The target is the molecular chaperone DnaJ from Betaproteobacteria.

Target sequence: MSQQTAQGYRVACPRCAGTGRVDRHANVRGGVCFACGGSGYRVQKTAPAAPARRFAVSACARRTGELVSPVFWLMAKTERAALTKARAQISKGTGYDPATVTVQPSN

Starting nanobody, numbered sequentially along the chain: QVQLQESGGGLVQPGGSLRLSCAASGDIDSFDIMGWYRQSPGKQRELVATIFRNGKANHVYSVKGRFTISRENAKNAWYLQMNSLKPEDTGVYYCHAPDSYGYESWGQGTQVTVSS

All structures described here are computed, and every effect on binding is inferred from those models rather than measured.

## Candidate 1: position 32

The mutation Asp32His replaces a CDR1 aspartate that rests against target Gly93 and hydrogen-bonds to the backbone of target Thr94. It is expected to help, and the candidate becomes the incumbent, the design on which further mutations are made. His32 contacts both residues and bonds to the backbone of target Lys92, while binder Asn58 gains a bond to the backbone of target Trp73. The ring probably covers this loop better than a short carboxylate does.

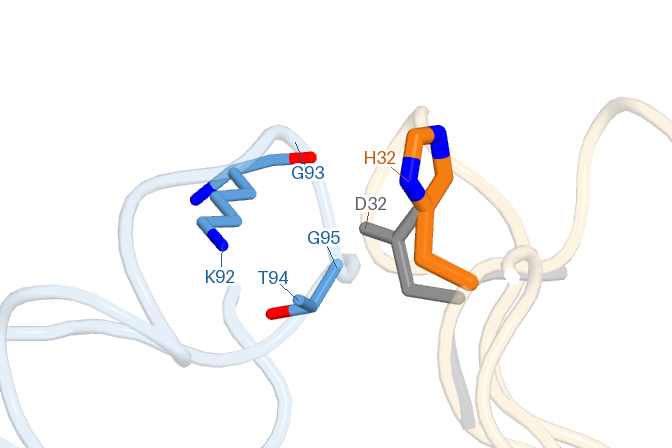
Asp32His, with the old side chain in gray, the new one in orange, and target Lys92, Gly93, Thr94 and Gly95 in blue. Here and below, any dashes link polar atoms that lie close in one sampled model; the text follows the consensus of the predictions, so the two can differ.

## Candidate 2: positions 59, 100 and 103

His59Ile in CDR2 accompanies Ser100Asp and Tyr103Gln in CDR3. His59 and Ser100 bond through their backbones to target Arg54 and Arg62, respectively, and Tyr103 lies against target Arg63 and bonds to it. The combination is predicted to be very damaging. Ile59 keeps its bond, but Asp100 only grazes the target and Gln103 touches Arg63 without bonding. A loosened CDR3 may be responsible, although no mutation is isolated.

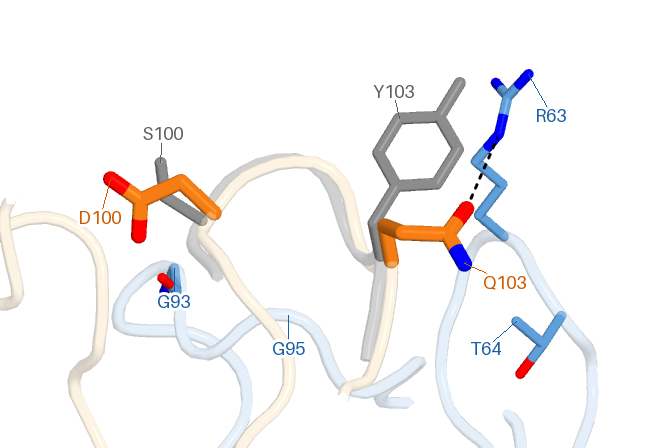
Ser100Asp and Tyr103Gln near target Arg63, Thr64, Gly93 and Gly95.

## Candidate 3: position 52

Phe52Trp enlarges a CDR2 ring that contacts Phe72 on a target strand and Gln89 on a target helix. The candidate is predicted to bind far worse. Trp52 keeps both partners, but binder Ile33 loses target Thr94 and Tyr96, and binder Leu47 loses target Val71. The larger indole may push the neighbouring surfaces apart.

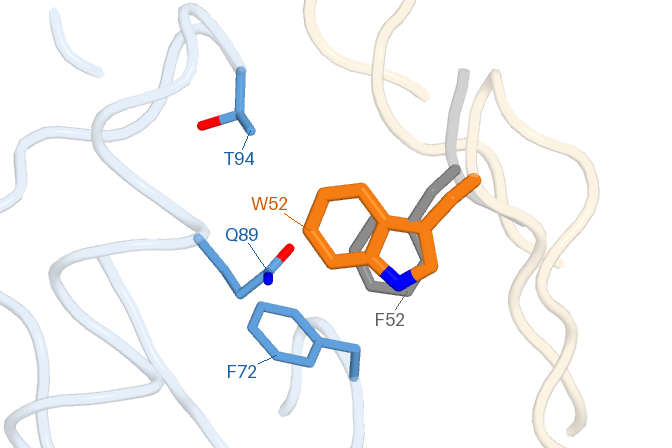
Phe52Trp beside target Phe72, Gln89 and Thr94.

## Candidate 4: position 103

Tyr103Asp puts an acid in place of the tyrosine that contacts and bonds to target Arg63. It is predicted to be harmless but brings no gain, so the incumbent stands. Asp103 forms a salt bridge with the arginine, which perhaps only repays the loss of the ring.

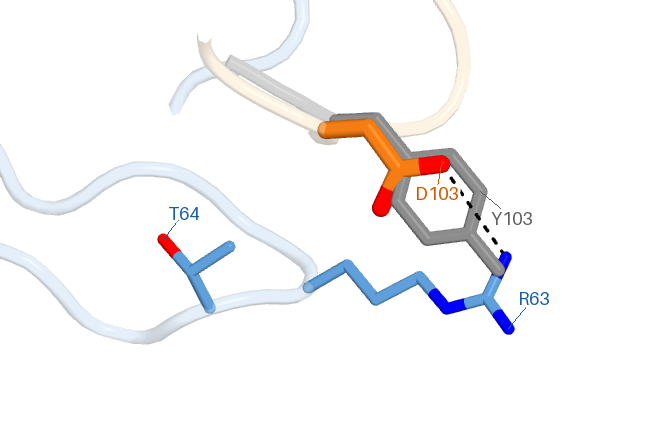
Tyr103Asp beside target Arg63 and Thr64.

## Candidate 5: positions 59, 101 and 103

His59Leu and Tyr101Gln now join Tyr103Asp. The backbone of His59 bonds to target Arg54 and that of Tyr101 to target Arg62 and Arg63, while Tyr103 also engages Arg63. The set is predicted to be tolerated, without improvement, and is not retained. Leu59 keeps its bond, Asp103 again forms the salt bridge, and Gln101 scarcely reaches its arginines. The bonds at position 101 thus appear dispensable, or are compensated here.

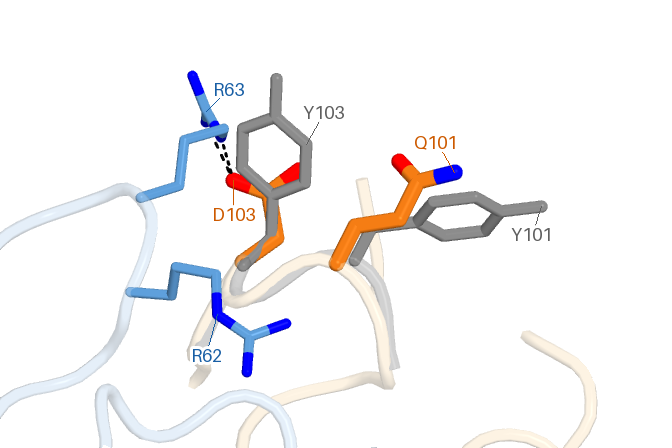
Tyr103Asp and Tyr101Gln with target Arg62 and Arg63.

## Candidate 6: positions 52, 58 and 101

Phe52Tyr, Asn58Ser and Tyr101Asn alter, respectively, the ring against target Phe72 and Gln89, the amide bonded to target Trp73, and a backbone partner of target Arg62 and Arg63. Together they are expected to hurt badly. Tyr52 keeps its contacts, but Ser58 and Asn101 lose their hydrogen bonds. Binder His96 also leaves target Val68 and bonds to target Tyr96. The lost bonds and the added hydroxyl at position 52 are both plausible causes.

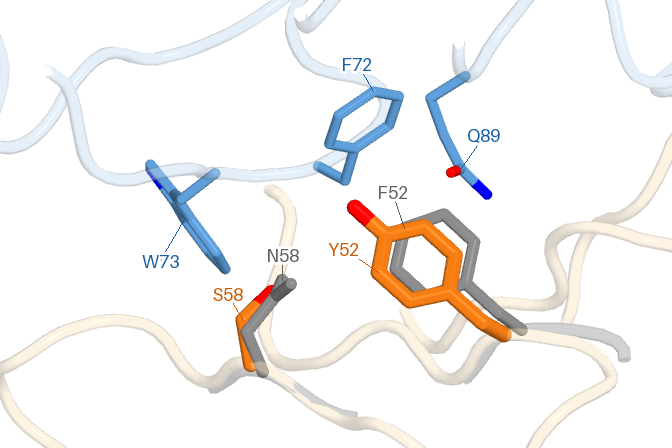
Phe52Tyr and Asn58Ser with target Phe72, Trp73 and Gln89.

## Candidate 7: positions 59, 98 and 104

His59Trp, at the backbone contact with target Arg54, is combined with Pro98Thr and Glu104Asn in CDR3. Pro98 rests on target Gly95 and Tyr96. Glu104 touches target Ala61, bonds to target Thr64 and lies against the like-charged target Glu66.

This candidate is predicted to bind better, and all three mutations join His32 in the incumbent. Asn104 keeps the old contacts and adds a hydrogen bond to Glu66, Thr98 adds one to Tyr96, and Trp59 preserves its backbone bond. Binder Gly102 also gains a backbone bond to target Arg62. Relief of charge repulsion and the new bonds probably contribute, in unknown shares.

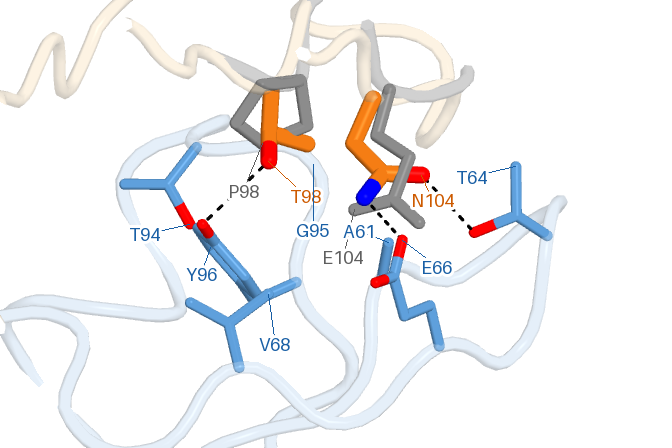
Glu104Asn and Pro98Thr among target Ala61, Thr64, Glu66, Gly95 and Tyr96.

## Candidate 8: positions 33, 52 and 101

The mutations are Ile33Pro, Phe52Tyr and Tyr101Asp. Ile33, in CDR1, nestles among target Val71, Phe72, Thr94 and Tyr96; Phe52 meets target Phe72 and Gln89; and the Tyr101 backbone bonds to target Arg62 and Arg63. The change is predicted to be severely harmful. Pro33 retains only Phe72, and Tyr52 and Asp101 make marginal contact. Binder His32 loses part of its hold as its neighbour Phe31 meets the target, suggesting that CDR1 shifts around a weakened hydrophobic cluster.

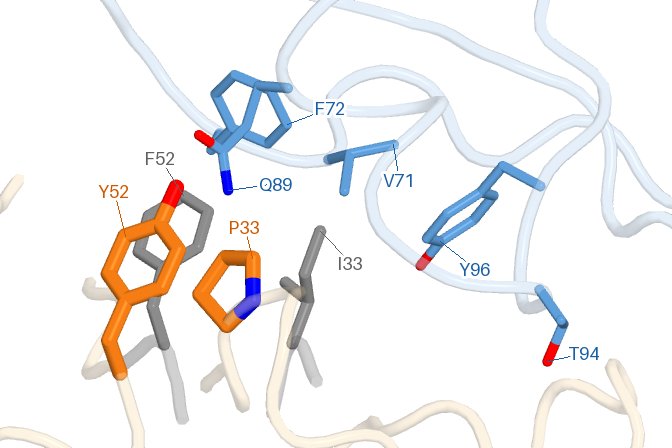
Ile33Pro and Phe52Tyr with target Val71, Phe72, Gln89, Thr94 and Tyr96.

## Candidate 9: positions 33, 100 and 101

Ile33Tyr changes the same isoleucine beside target Val71 and Phe72, while Ser100Leu and Tyr101Asp change residues whose backbones bond to the target's Arg62–Arg63 loop. The candidate is predicted to bind much worse. It cannot be placed reliably on the target, so its contacts are unknown. Tyrosine may be too large for position 33, but this is conjecture.

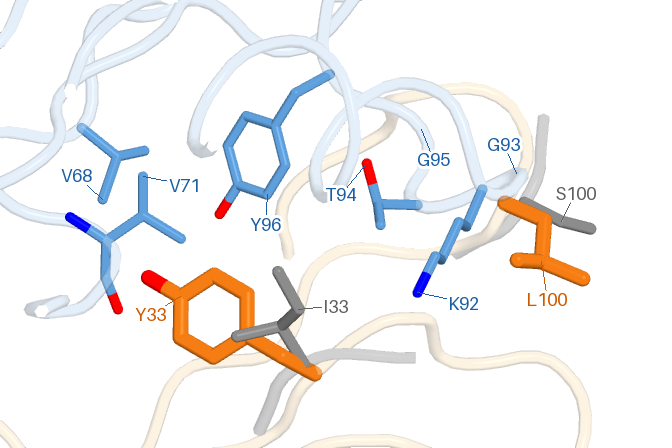
Ile33Tyr and Ser100Leu laid onto the incumbent's pose, near target Val68, Val71 and Lys92 through Tyr96.

## Candidate 10: positions 50, 59 and 104

Thr50Arg comes with Trp59Glu and Asn104Ser. Thr50, in CDR2, touches target Phe72 and bonds to the backbone of target Val71; Trp59 bonds to target Arg54, and Asn104 to target Thr64 and Glu66. These mutations are expected to hurt greatly. No dependable binding geometry emerges to explain why, though a long, charged arginine would plausibly fit poorly against this hydrophobic strand.

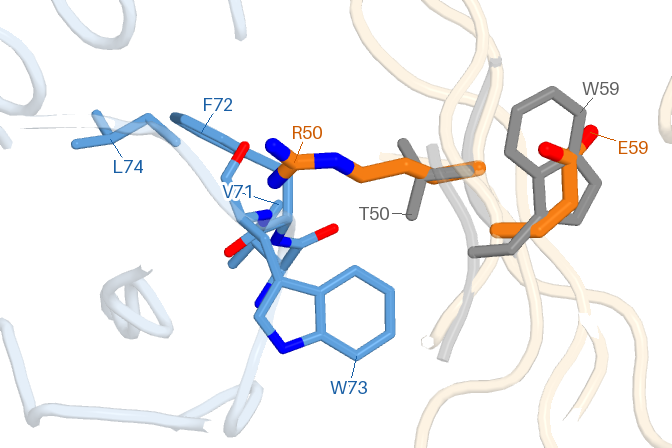
Thr50Arg and Trp59Glu superimposed on the incumbent's pose, with target Val71 through Leu74.

## Candidate 11: position 103

Tyr103Phe removes the hydroxyl from a ring that, in this incumbent, simply leans on target Arg63. The effect is predicted to be neutral, and tyrosine stays. Phe103 contacts target Arg63 and Thr64, while binder Tyr101 loses its backbone bond to Arg63. The hydroxyl seems to contribute little.

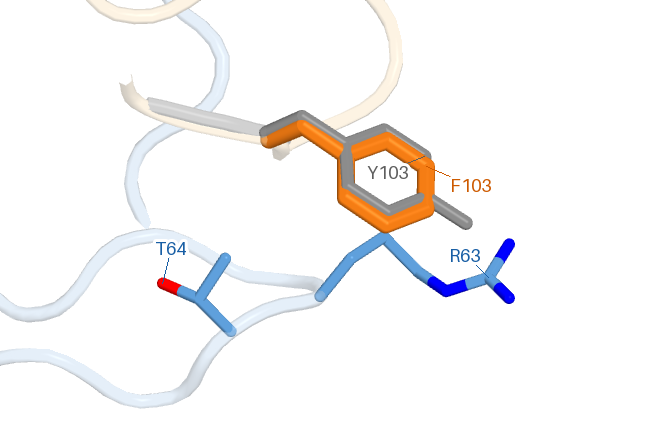
Tyr103Phe beside target Arg63 and Thr64.

## Candidate 12: positions 32, 102 and 104

His32Tyr, Gly102Leu and Asn104Arg are made together. His32 covers target Gly93 and Thr94, Gly102 pairs backbone to backbone with target Arg62 and Arg63, and Asn104 bonds to target Thr64 and Glu66. The result is predicted to be highly damaging. Tyr32 remains on its loop, but Leu102 loses the pairing and Arg104 finds no stable partner. Binder His96 loses target Val68, and binder Thr98 its bond to target Tyr96, so the harm probably arises in CDR3.

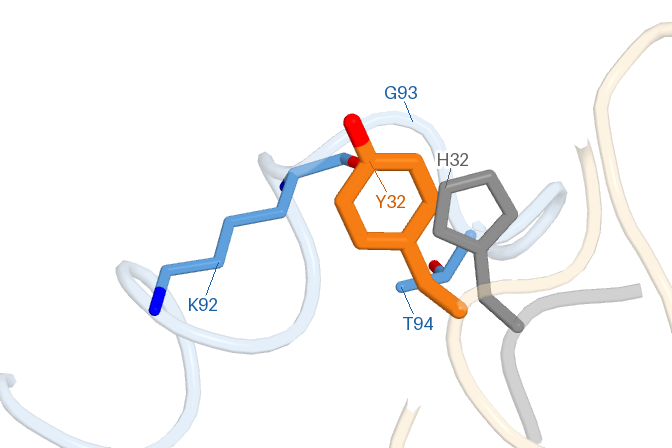
His32Tyr against target Lys92, Gly93 and Thr94.

## Candidate 13: position 58

Asn58Asp gives a negative charge to the CDR2 residue that rests on target Trp73 and bonds to its backbone. The mutation is predicted to be advantageous and enters the incumbent. Asp58 still touches Trp73 but exchanges the hydrogen bond for a salt bridge with target Arg54, the likely source of the gain. Nearby, binder Thr50 gains contact with Trp73; farther off, binder Tyr103 replaces Tyr101 in bonding to target Arg63, and binder Tyr37 loses target Val68.

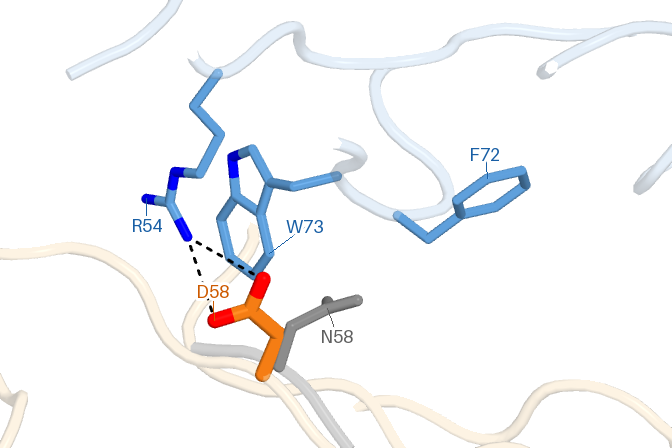
Asn58Asp with target Arg54, Phe72 and Trp73.

## Candidate 14: position 103

Tyr103Gln, now alone, replaces the ring that contacts and bonds to target Arg63. It is predicted to be tolerated, leaving the incumbent unchanged. Gln103 only brushes the target, and binder Tyr101 loses its bond to target Arg62. These contacts appear to matter little, which suggests that this mutation alone does not account for candidate 2.

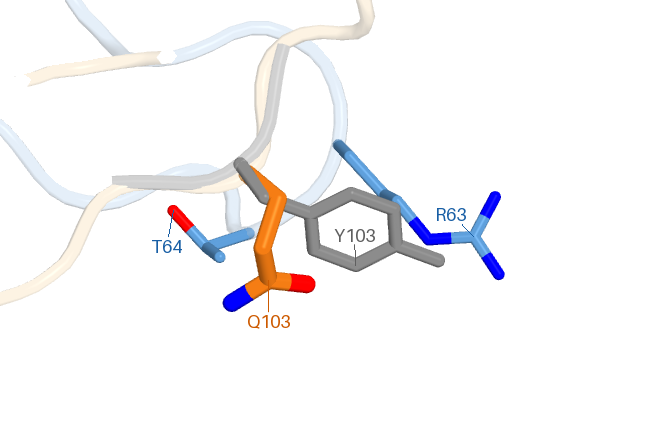
Tyr103Gln near target Arg63 and Thr64.

## Candidate 15: position 59

Trp59His restores the starting residue where the binder backbone bonds to target Arg54. The reversal is predicted to be harmless but offers no benefit, so Trp59 remains. Histidine makes the same bond, which needs no particular side chain. The gain in candidate 7 therefore probably comes from Thr98, Asn104 or both.

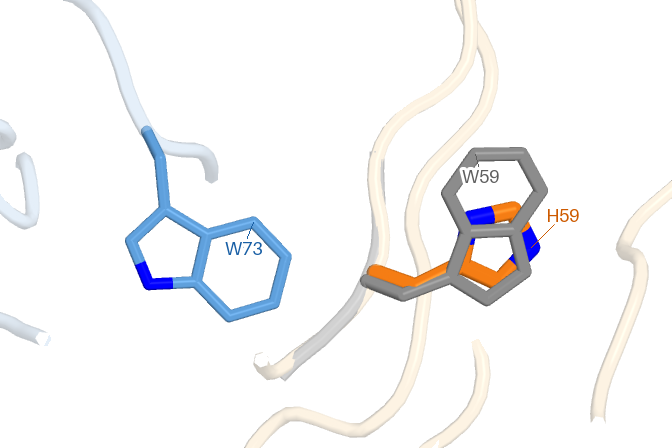
Trp59His near target Trp73.

## Candidate 16: positions 50, 102 and 104

Thr50Ile, Gly102Gln and Asn104Gln each add bulk. Thr50 touches target Phe72 and Trp73, Gly102 pairs with the backbone of target Arg62 and Arg63, and Asn104 bonds to target Thr64 and Glu66. The candidate is predicted to bind far worse. Ile50 loses Trp73, Gln102 bonds to Arg62 but abandons the backbone pairing, and Gln104 redirects its bonds to target Gly95 and Tyr96. Binder Ile33, His96 and Thr98 also lose packing, and the new bonds apparently cannot replace the earlier fit.

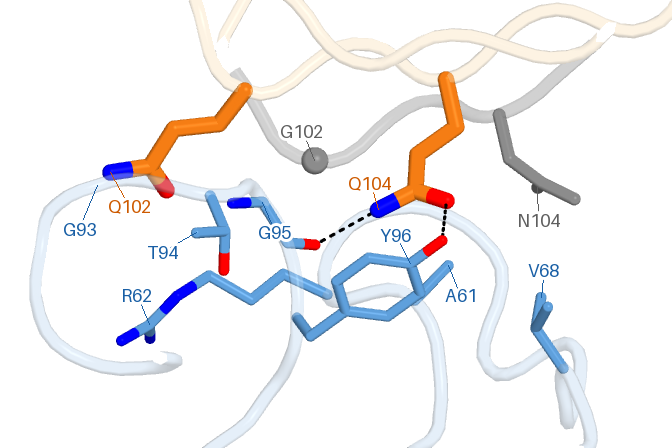
Asn104Gln and Gly102Gln among target Ala61, Arg62, Gly95 and Tyr96.

## Candidate 17: position 32

His32Trp enlarges the ring that covers target Gly93 and Thr94 and bonds to the Gly93 backbone. It is expected neither to help nor to hurt, and His32 is kept. Trp32 reaches target Phe72, Gln89, Ile90, Thr94 and Tyr96, but the hydrogen bond disappears and binder Ile33 and Thr50 lose contacts. The gains and losses seem to cancel.

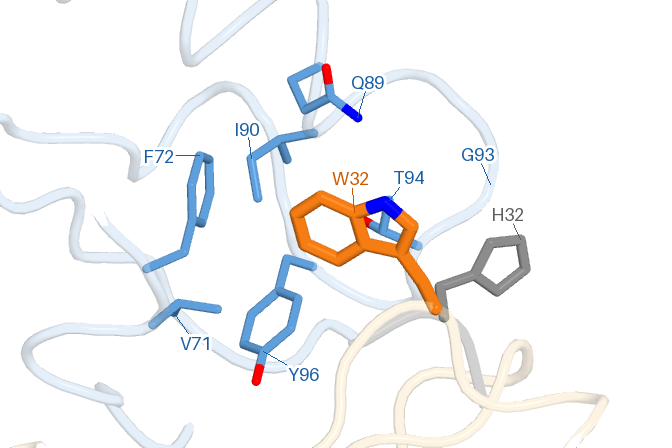
His32Trp among target Phe72, Gln89, Ile90, Gly93, Thr94 and Tyr96.

## What the predictions favor

The best design is candidate 13, which carries Asp32His, Asn58Asp, His59Trp, Pro98Thr and Glu104Asn. Its interface is modelled with confidence, and it is predicted to bind far better than the starting nanobody.

Final sequence: QVQLQESGGGLVQPGGSLRLSCAASGDIDSFHIMGWYRQSPGKQRELVATIFRNGKADWVYSVKGRFTISRENAKNAWYLQMNSLKPEDTGVYYCHATDSYGYNSWGQGTQVTVSS

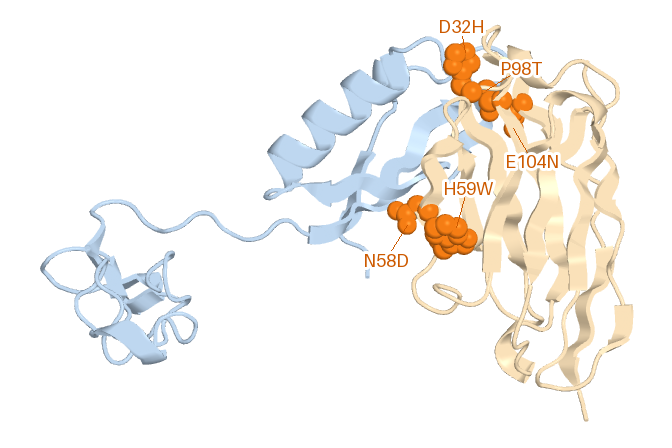
The final complex, with the target in pale blue, the binder in pale orange and the side chains that differ from the start as orange spheres.

The predictions favor a closely fitted, largely hydrophobic centre, in which binder Ile33, Leu47, Thr50, Phe52 and Val60 cover the target from Pro70 to Trp73. Around it, they favor histidine or tryptophan at binder position 32 and an aspartate at 58 facing target Arg54. In CDR3, they favor Gly102 for backbone pairing with target Arg62 and Arg63, together with short, neutral hydrogen-bonding residues: Thr98 for target Tyr96, and Asn104 for target Thr64 and Glu66. The benefit of these last two is seen only jointly. Binder positions 59 and 103 accept varied side chains.

The clearest change to avoid is enlarging Phe52 to tryptophan, which is predicted to be very damaging by itself. Replacements of binder Ile33, Thr50, Ser100, Gly102 and Asn104 are also disfavored, though only on evidence from combined mutations. Overall, the models favor preserving the central packing and the CDR3 backbone pairing while matching charges and hydrogen bonds around them.